Design review of a minibinder against a Cellulomonas RES domain-containing protein

The target was a RES domain-containing protein from Cellulomonas, possibly a single domain of the full protein.

Target sequence: MYWLHPAVEGDLGPGVDYDITRDPQLLGELAYEFDDWGGDDIVQTSGYWLVSDRLAQALSTSALTGWELAPVRVSTSDVFDQLHPDGLDMPTWHRLVPVGTPTDDFTLVRRVYLCVSERALAFLRGFDLTHARIRDESEIPPIRDAGGHPVNGS

Starting binder, 65 residues: MELSPPLQKILERIHRQMAHVSARANGIEVSLEEIESMDIEEAAEYLDSDDEYDYAYESVEYRER

Backbone model:
Amino acid sequence: MYWLHPAVEGDLGPGVDYDITRDPQLLGELAYEFDDWGGDDIVQTSGYWLVSDRLAQALSTSALTGWELAPVRVSTSDVFDQLHPDGLDMPTWHRLVPVGTPTDDFTLVRRVYLCVSERALAFLRGFDLTHARIRDESEIPPIRDAGGHPVNGS
Amino acid sequence: MELSPPLQKILERIHRQMAHVSARANGIEVSLEEIESMDIEEAAEYLDSDDEYDYAYESVEYRER
Repeated sequence: MYWLHPAVEGDLGPGVDYDITRDPQLLGELAYEFDDWGGDDIVQTSGYWLVSDRLAQALSTSALTGWELAPVRVSTSDVFDQLHPDGLDMPTWHRLVPVGTPTDDFTLVRRVYLCVSERALAFLRGFDLTHARIRDESEIPPIRDAGGHPVNGS
Repeated sequence: MELSPPLQKILERIHRQMAHVSARANGIEVSLEEIESMDIEEAAEYLDSDDEYDYAYESVEYRER
């Protein structure tokens, strides 16, 4: 498995329903506010992921397992408007939800780490991942408390 | 490094989202309001390594081109 870290192109958007005491903390539709976009077909913020419509369509015809698509409310920030005063053509976005077990192609590790199989990574490399970081799953930091000490899992 | 004002804002938001991710990964409860109020130094205290700190900076530098 590989730890896939897509480009951070924004943050949680206005009106997101979020409760820090819950797991998952997101209580409704994801809202994503873009600050910029470098052209990648998969982007992330805060442990949530978006895929372009063309990647979503390709996923839907693939044999890959462990994923779902959900709607996302997309907006652009004042920063985006400053960087792109004439606008920027972005695709329609879908939320990618990793729902697999370790035997699937897509998994969620510790709430925030998107992990992909070798064949899922090969599939994704057919799309734009220019600003993504790809690491071995073993590079995921161990769980720590607020003092930086390793602890048992949750 | 001296970033344009919009890129400086992006750098700050990247640090805050990384702090949020680190808190979630480690079971630390931090409100959205607390995250949004952090400066870069406060957010950096949540990061697990200097490599993550450097990643935030590098993720902004490519936008200057």

The site was broad and rich in loops. The binder's first helix ran from target V79 and L83, past D35 and V8, to S46 and V112, while its fourth helix lay against target H5, E9, H131 and R133. All structures and binding outcomes here were predicted from modeled complexes, and none was measured.

Each variant was made from, and compared with, the best design so far, called the reference. Residues belong to the binder unless marked as the target's.

1. A25F with E52Q ranked far worse than the starting design. A25 had rested against target Y113, its backbone hydrogen-bonded to target R110, while E52 was peripheral. The variant could not be placed reliably, so crowding by the larger ring is only a plausible explanation.

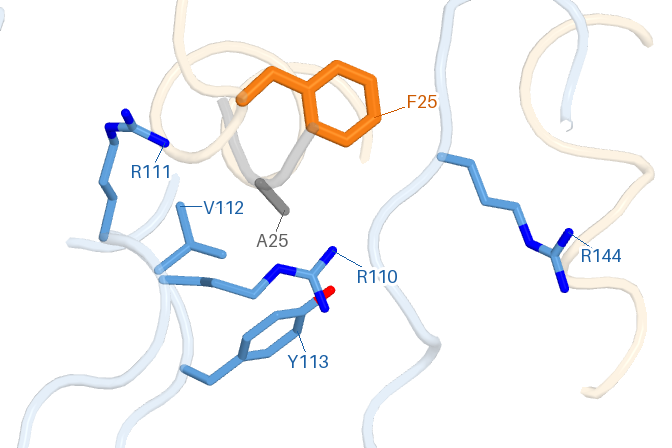
A25F overlaid on the earlier pose near target R110 and Y113, with the old side chain gray, the new one orange and target residues blue. These views use one predicted model apiece and draw its polar contacts as dashes; the discussion ignores those that don't recur across predictions.

2. R13K with E64M left predicted affinity about unchanged and was not kept. Lysine retained the first helix's salt bridges to target D11 and D35 but lost the one to target E33, which therefore seemed dispensable. Position 64 made no lasting contact in either form.

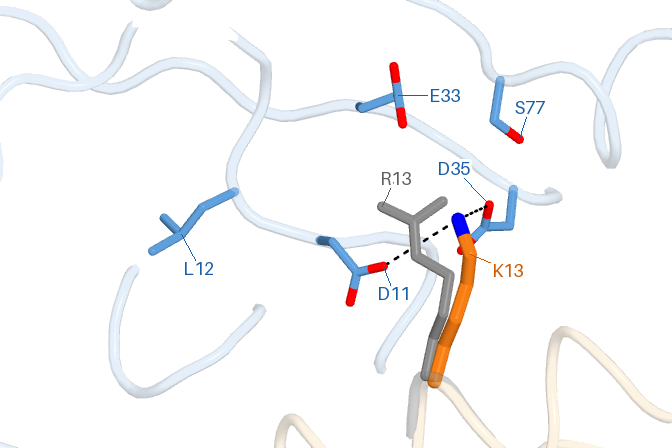
R13K beside target D11, E33 and D35.

3. L47F, Y55F and Y62R raised predicted affinity, and this variant became the reference. On the fourth helix, R62 replaced a hydrogen bond to target E9 with a salt bridge. F55 gave up a hydrogen bond to target H5 but added nonpolar contact with target V8, and loop residue F47 only grazed target R144. Charge pairing and packing may both have contributed.

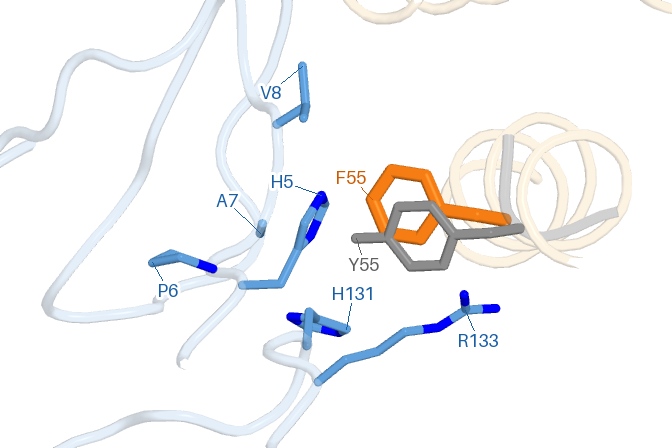
Y55F among target H5, V8 and R133.

4. The variant with Q17R, V21M and R24Q was predicted to bind more weakly. R17 gained a salt bridge to target D11, and M21 kept valine's partners. Q24, however, lost hydrogen bonds to target Q25, Y48 and R111, which may have outweighed that gain.

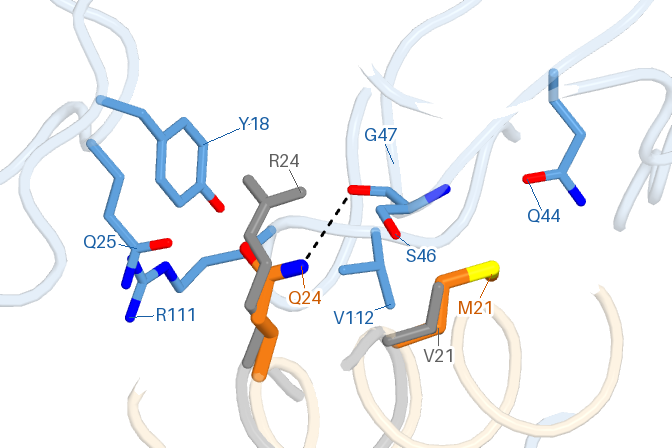
R24Q and V21M near target Q25, S46, R111 and V112.

5. K9R, Y46L and R62L had a strongly negative predicted effect. R9 added a hydrogen bond to target Q82, and L46 preserved a backbone bond to target R144. L62 still touched target H131 but could not pair with target E9, making the lost charge the likeliest cause.

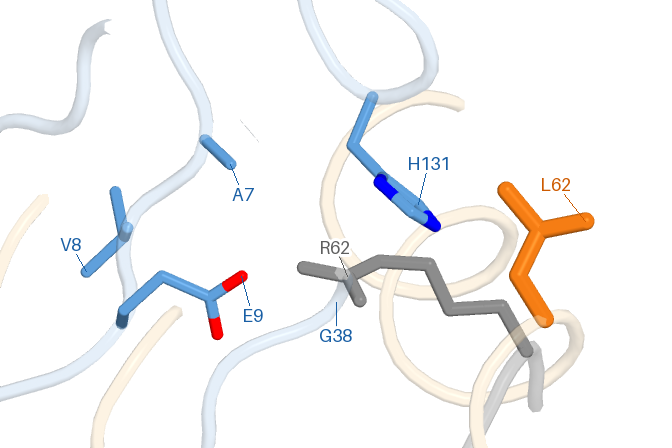
R62L beside target E9 and H131.

6. With K9R, D48G and F55H, predicted affinity fell sharply. R9 made only faint contact with target V79, glycine abandoned target P141 and R144, and H55 kept target R133 while losing target H5 and V8. Several patches loosened together, so no single mutation could be blamed.

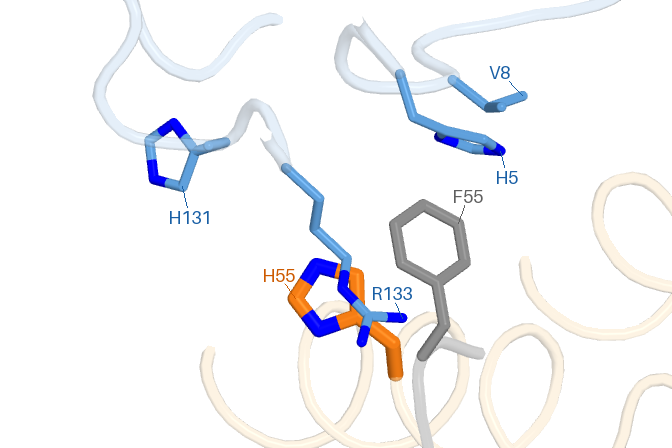
F55H among target H5, V8 and R133.

7. The variant carrying L32A and F47W was expected to be a much weaker binder. L32, on the second helix, had nestled against target L12 and Y18, and alanine reached neither. Position 47 stayed marginal, which pointed toward the lost hydrophobic contact.

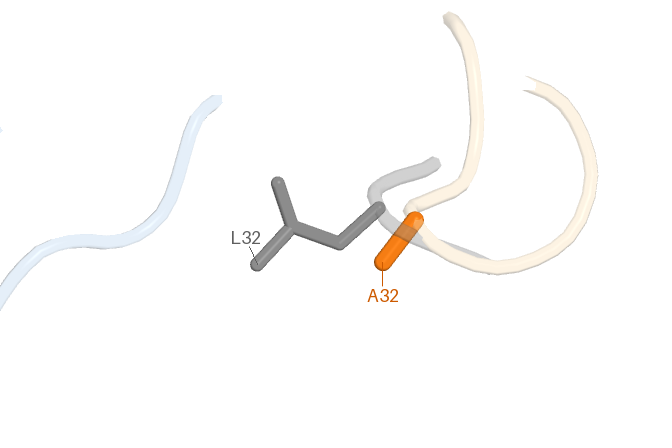
L32A, with the earlier binder overlaid on the new pose and no target residue near enough to draw.

8. R13K with H15I ranked better and was carried forward. K13 held its salt bridge to target D35 and dropped target E33, while position 15 stayed off the interface. Target Y18 exchanged its contacts with binder H20 for hydrogen bonds to binder L32 and E33. R13K had been part of a neutral pair earlier, so an indirect effect of I15 was possible, but the contacts did not settle it.

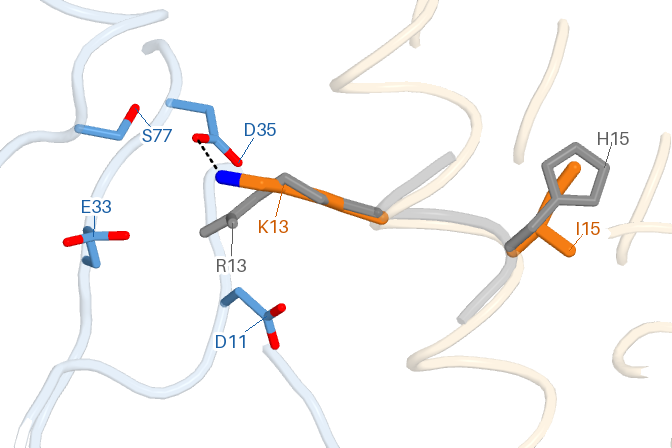
R13K and H15I, with target D11, E33 and D35.

9. K13Y with Q17N lowered predicted affinity greatly. Tyrosine reached target V8 and G10, and asparagine hydrogen-bonded to target T45 and S46. Yet the salt bridge to target D35 disappeared, as did that between binder R62 and target E9. The new neutral contacts apparently could not replace charge pairing on this acidic surface.

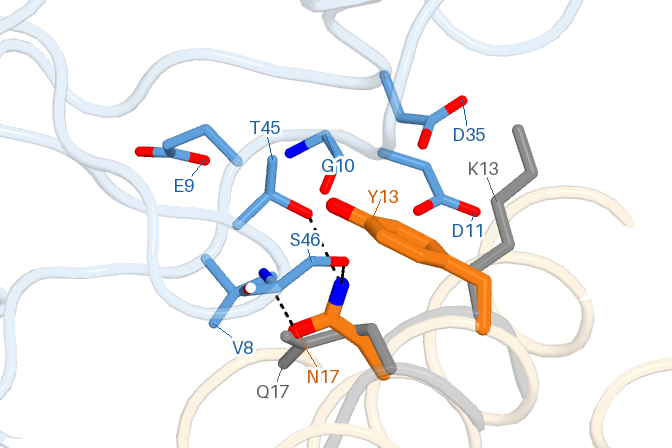
Q17N and K13Y near target V8, G10, D35, T45 and S46.

10. R24S, G27Y and Y46Q ranked far worse. Serine touched target I20 and Q25 but left target V112 and S46, and Q46 lost the backbone bond to target R144. New contacts from loop residue Y27 to target R111 and I143 seemingly did not compensate.

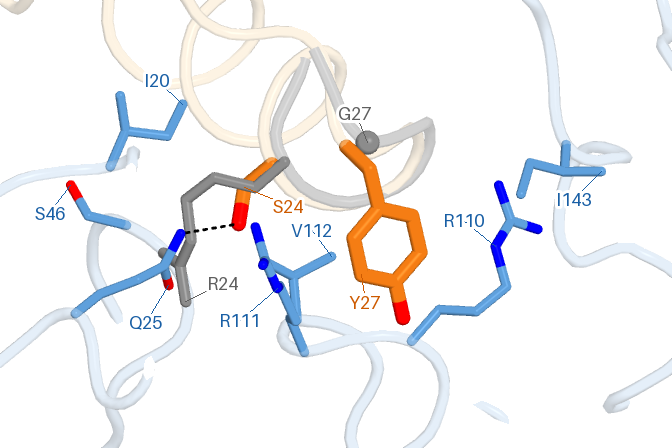
R24S and G27Y among target I20, Q25, R111, V112 and I143.

11. The H20F and R24I variant was predicted to bind more tightly and became the reference. H20 had only skimmed target Q25, whereas F20 settled against target S46. I24 gave up arginine's hydrogen bond to the target S46 backbone and lay against target R111 and V112. Nonpolar bulk appeared to suit this stretch of the first helix, though neither mutation was tested alone.

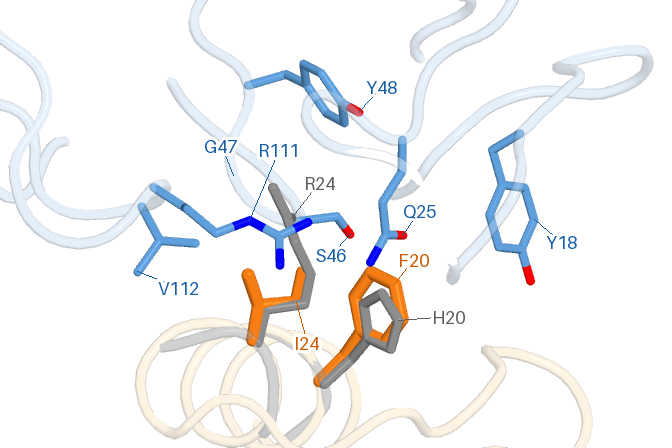
R24I and H20F near target Q25, S46, R111 and V112.

12. K9I, R16Y and V30I had a positive predicted effect and were all retained. I9 met target V79 as lysine had, but offered it a wholly nonpolar partner. Loop residue I30 gained a backbone hydrogen bond to target Q25, which binder F20 now also touched, while Y16 stayed clear of the target. A closer fit around the loop may have helped, although binder L32 lost target Y18.

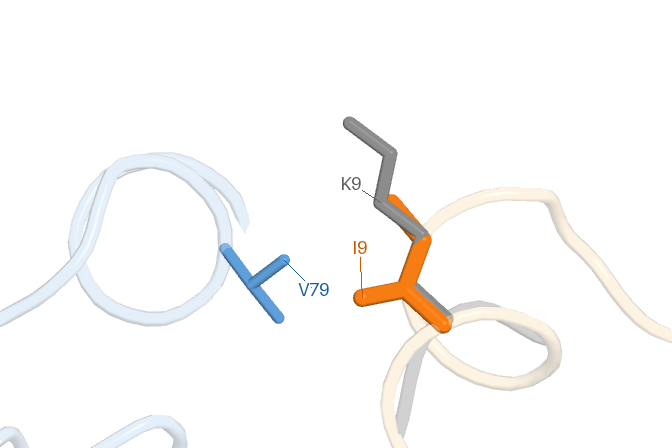
K9I beside target V79.

13. K13R, F20H and F55Y ranked about level with the reference, which stood. R13 kept the salt bridge to target D35, H20 replaced packing with hydrogen bonds to target Q25 and S46, and Y55 lost target V8. These reversions cautioned against crediting earlier gains to F20 or F55 alone.

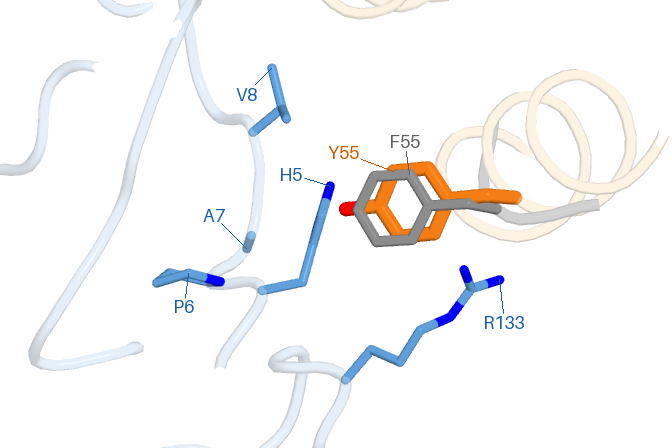
F55Y among target H5, V8 and R133.

14. E33D with F47W gave weaker predicted binding. D33 still hydrogen-bonded to target Y18, and W47 kept a backbone bond to target R144, so their own contacts did not explain the result. Elsewhere, binder Q17 shifted from target V8 and S46 to target G10, D11 and T45.

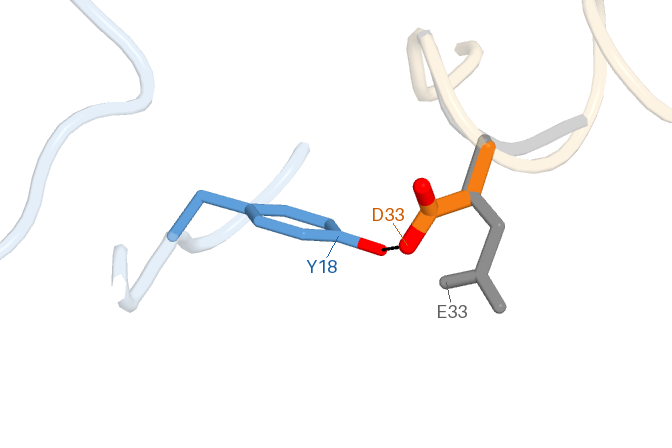
E33D beside target Y18.

15. V21I with E58D made little predicted difference and was not adopted. I21 remained against target S46 and V112, and the shorter D58 still paired with target R133. Binder Q17 shifted just as in the previous variant, suggesting that this movement had not caused that decline.

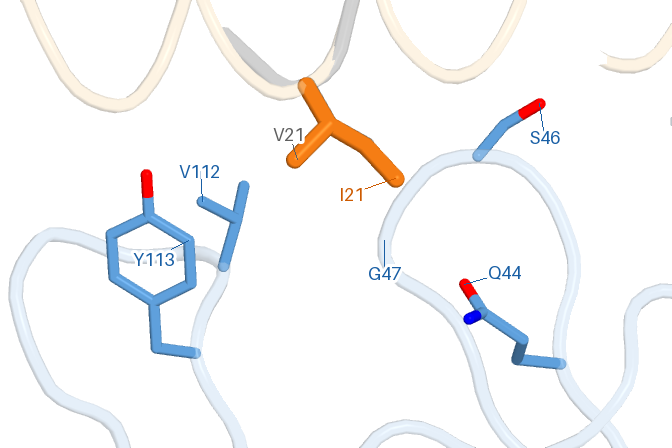
V21I near target S46 and V112.

16. With P6V, D48E and R62M, predicted affinity fell. V6 widened its contact with the target's V79 to L83 helix, and E48 traded target R144 for target R110 and Y113. M62 lost the salt bridge to target E9, as leucine had, and binder D51 lost its bridge to target R133. Position 62 was again a plausible cause.

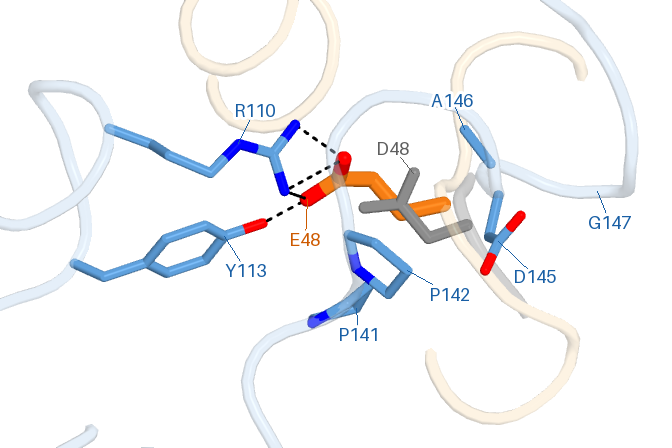
D48E among target R110, Y113 and P141.

17. E29P with D48P ranked about the same, leaving the reference in place. P29 largely withdrew from target I20 and T21. P48 stayed against target P141 without the salt bridge to target R144, and binder D51 lost its bridges to target R133 and R135. Either those pairings mattered little or stiffer loops offset their loss.

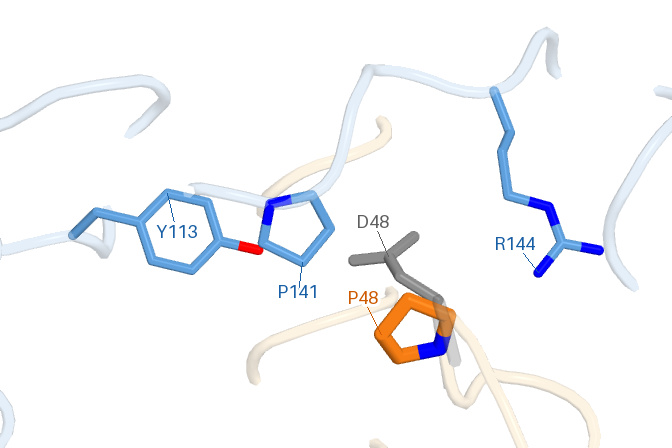
D48P among target Y113, P141 and R144.

The best design was variant 12, which ranked far better than the start and had a confidently predicted interface. It carried K9I, R13K, H15I, R16Y, H20F, R24I, V30I, L47F, Y55F and Y62R.

Final sequence: MELSPPLQIILEKIIYQMAFVSAIANGIEISLEEIESMDIEEAAEYFDSDDEYDFAYESVERRER

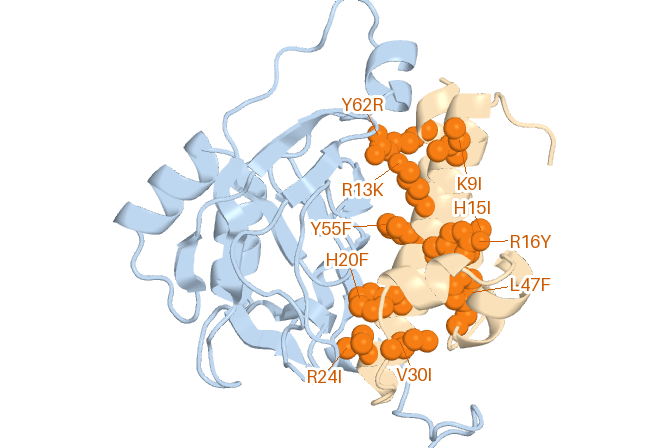
The final complex, with the target pale blue, the binder pale orange and side chains changed from the start shown as orange spheres.

Because mutations came in groups, the preferences at individual positions remained inferences. Along the first helix, the predictions favored nonpolar side chains at 9 and 10 against target V79, lysine or arginine at 13 for target D35, and glutamine at 17. Branched hydrophobic residues at 21 and 24 suited target V112, with a small residue at 25. Beyond that helix, they favored leucine at 32 against target L12, aspartate or proline at 48 against target P141, phenylalanine or tyrosine at 55, an acid at 58 for target R133, and arginine at 62 for target E9, beside the unvaried binder R63. The changes to avoid, each seen in variants that ranked worse, were tyrosine at 13, serine or glutamine at 24, a large ring at 25, alanine at 32, tryptophan at 47, histidine at 55 and a nonpolar side chain at 62.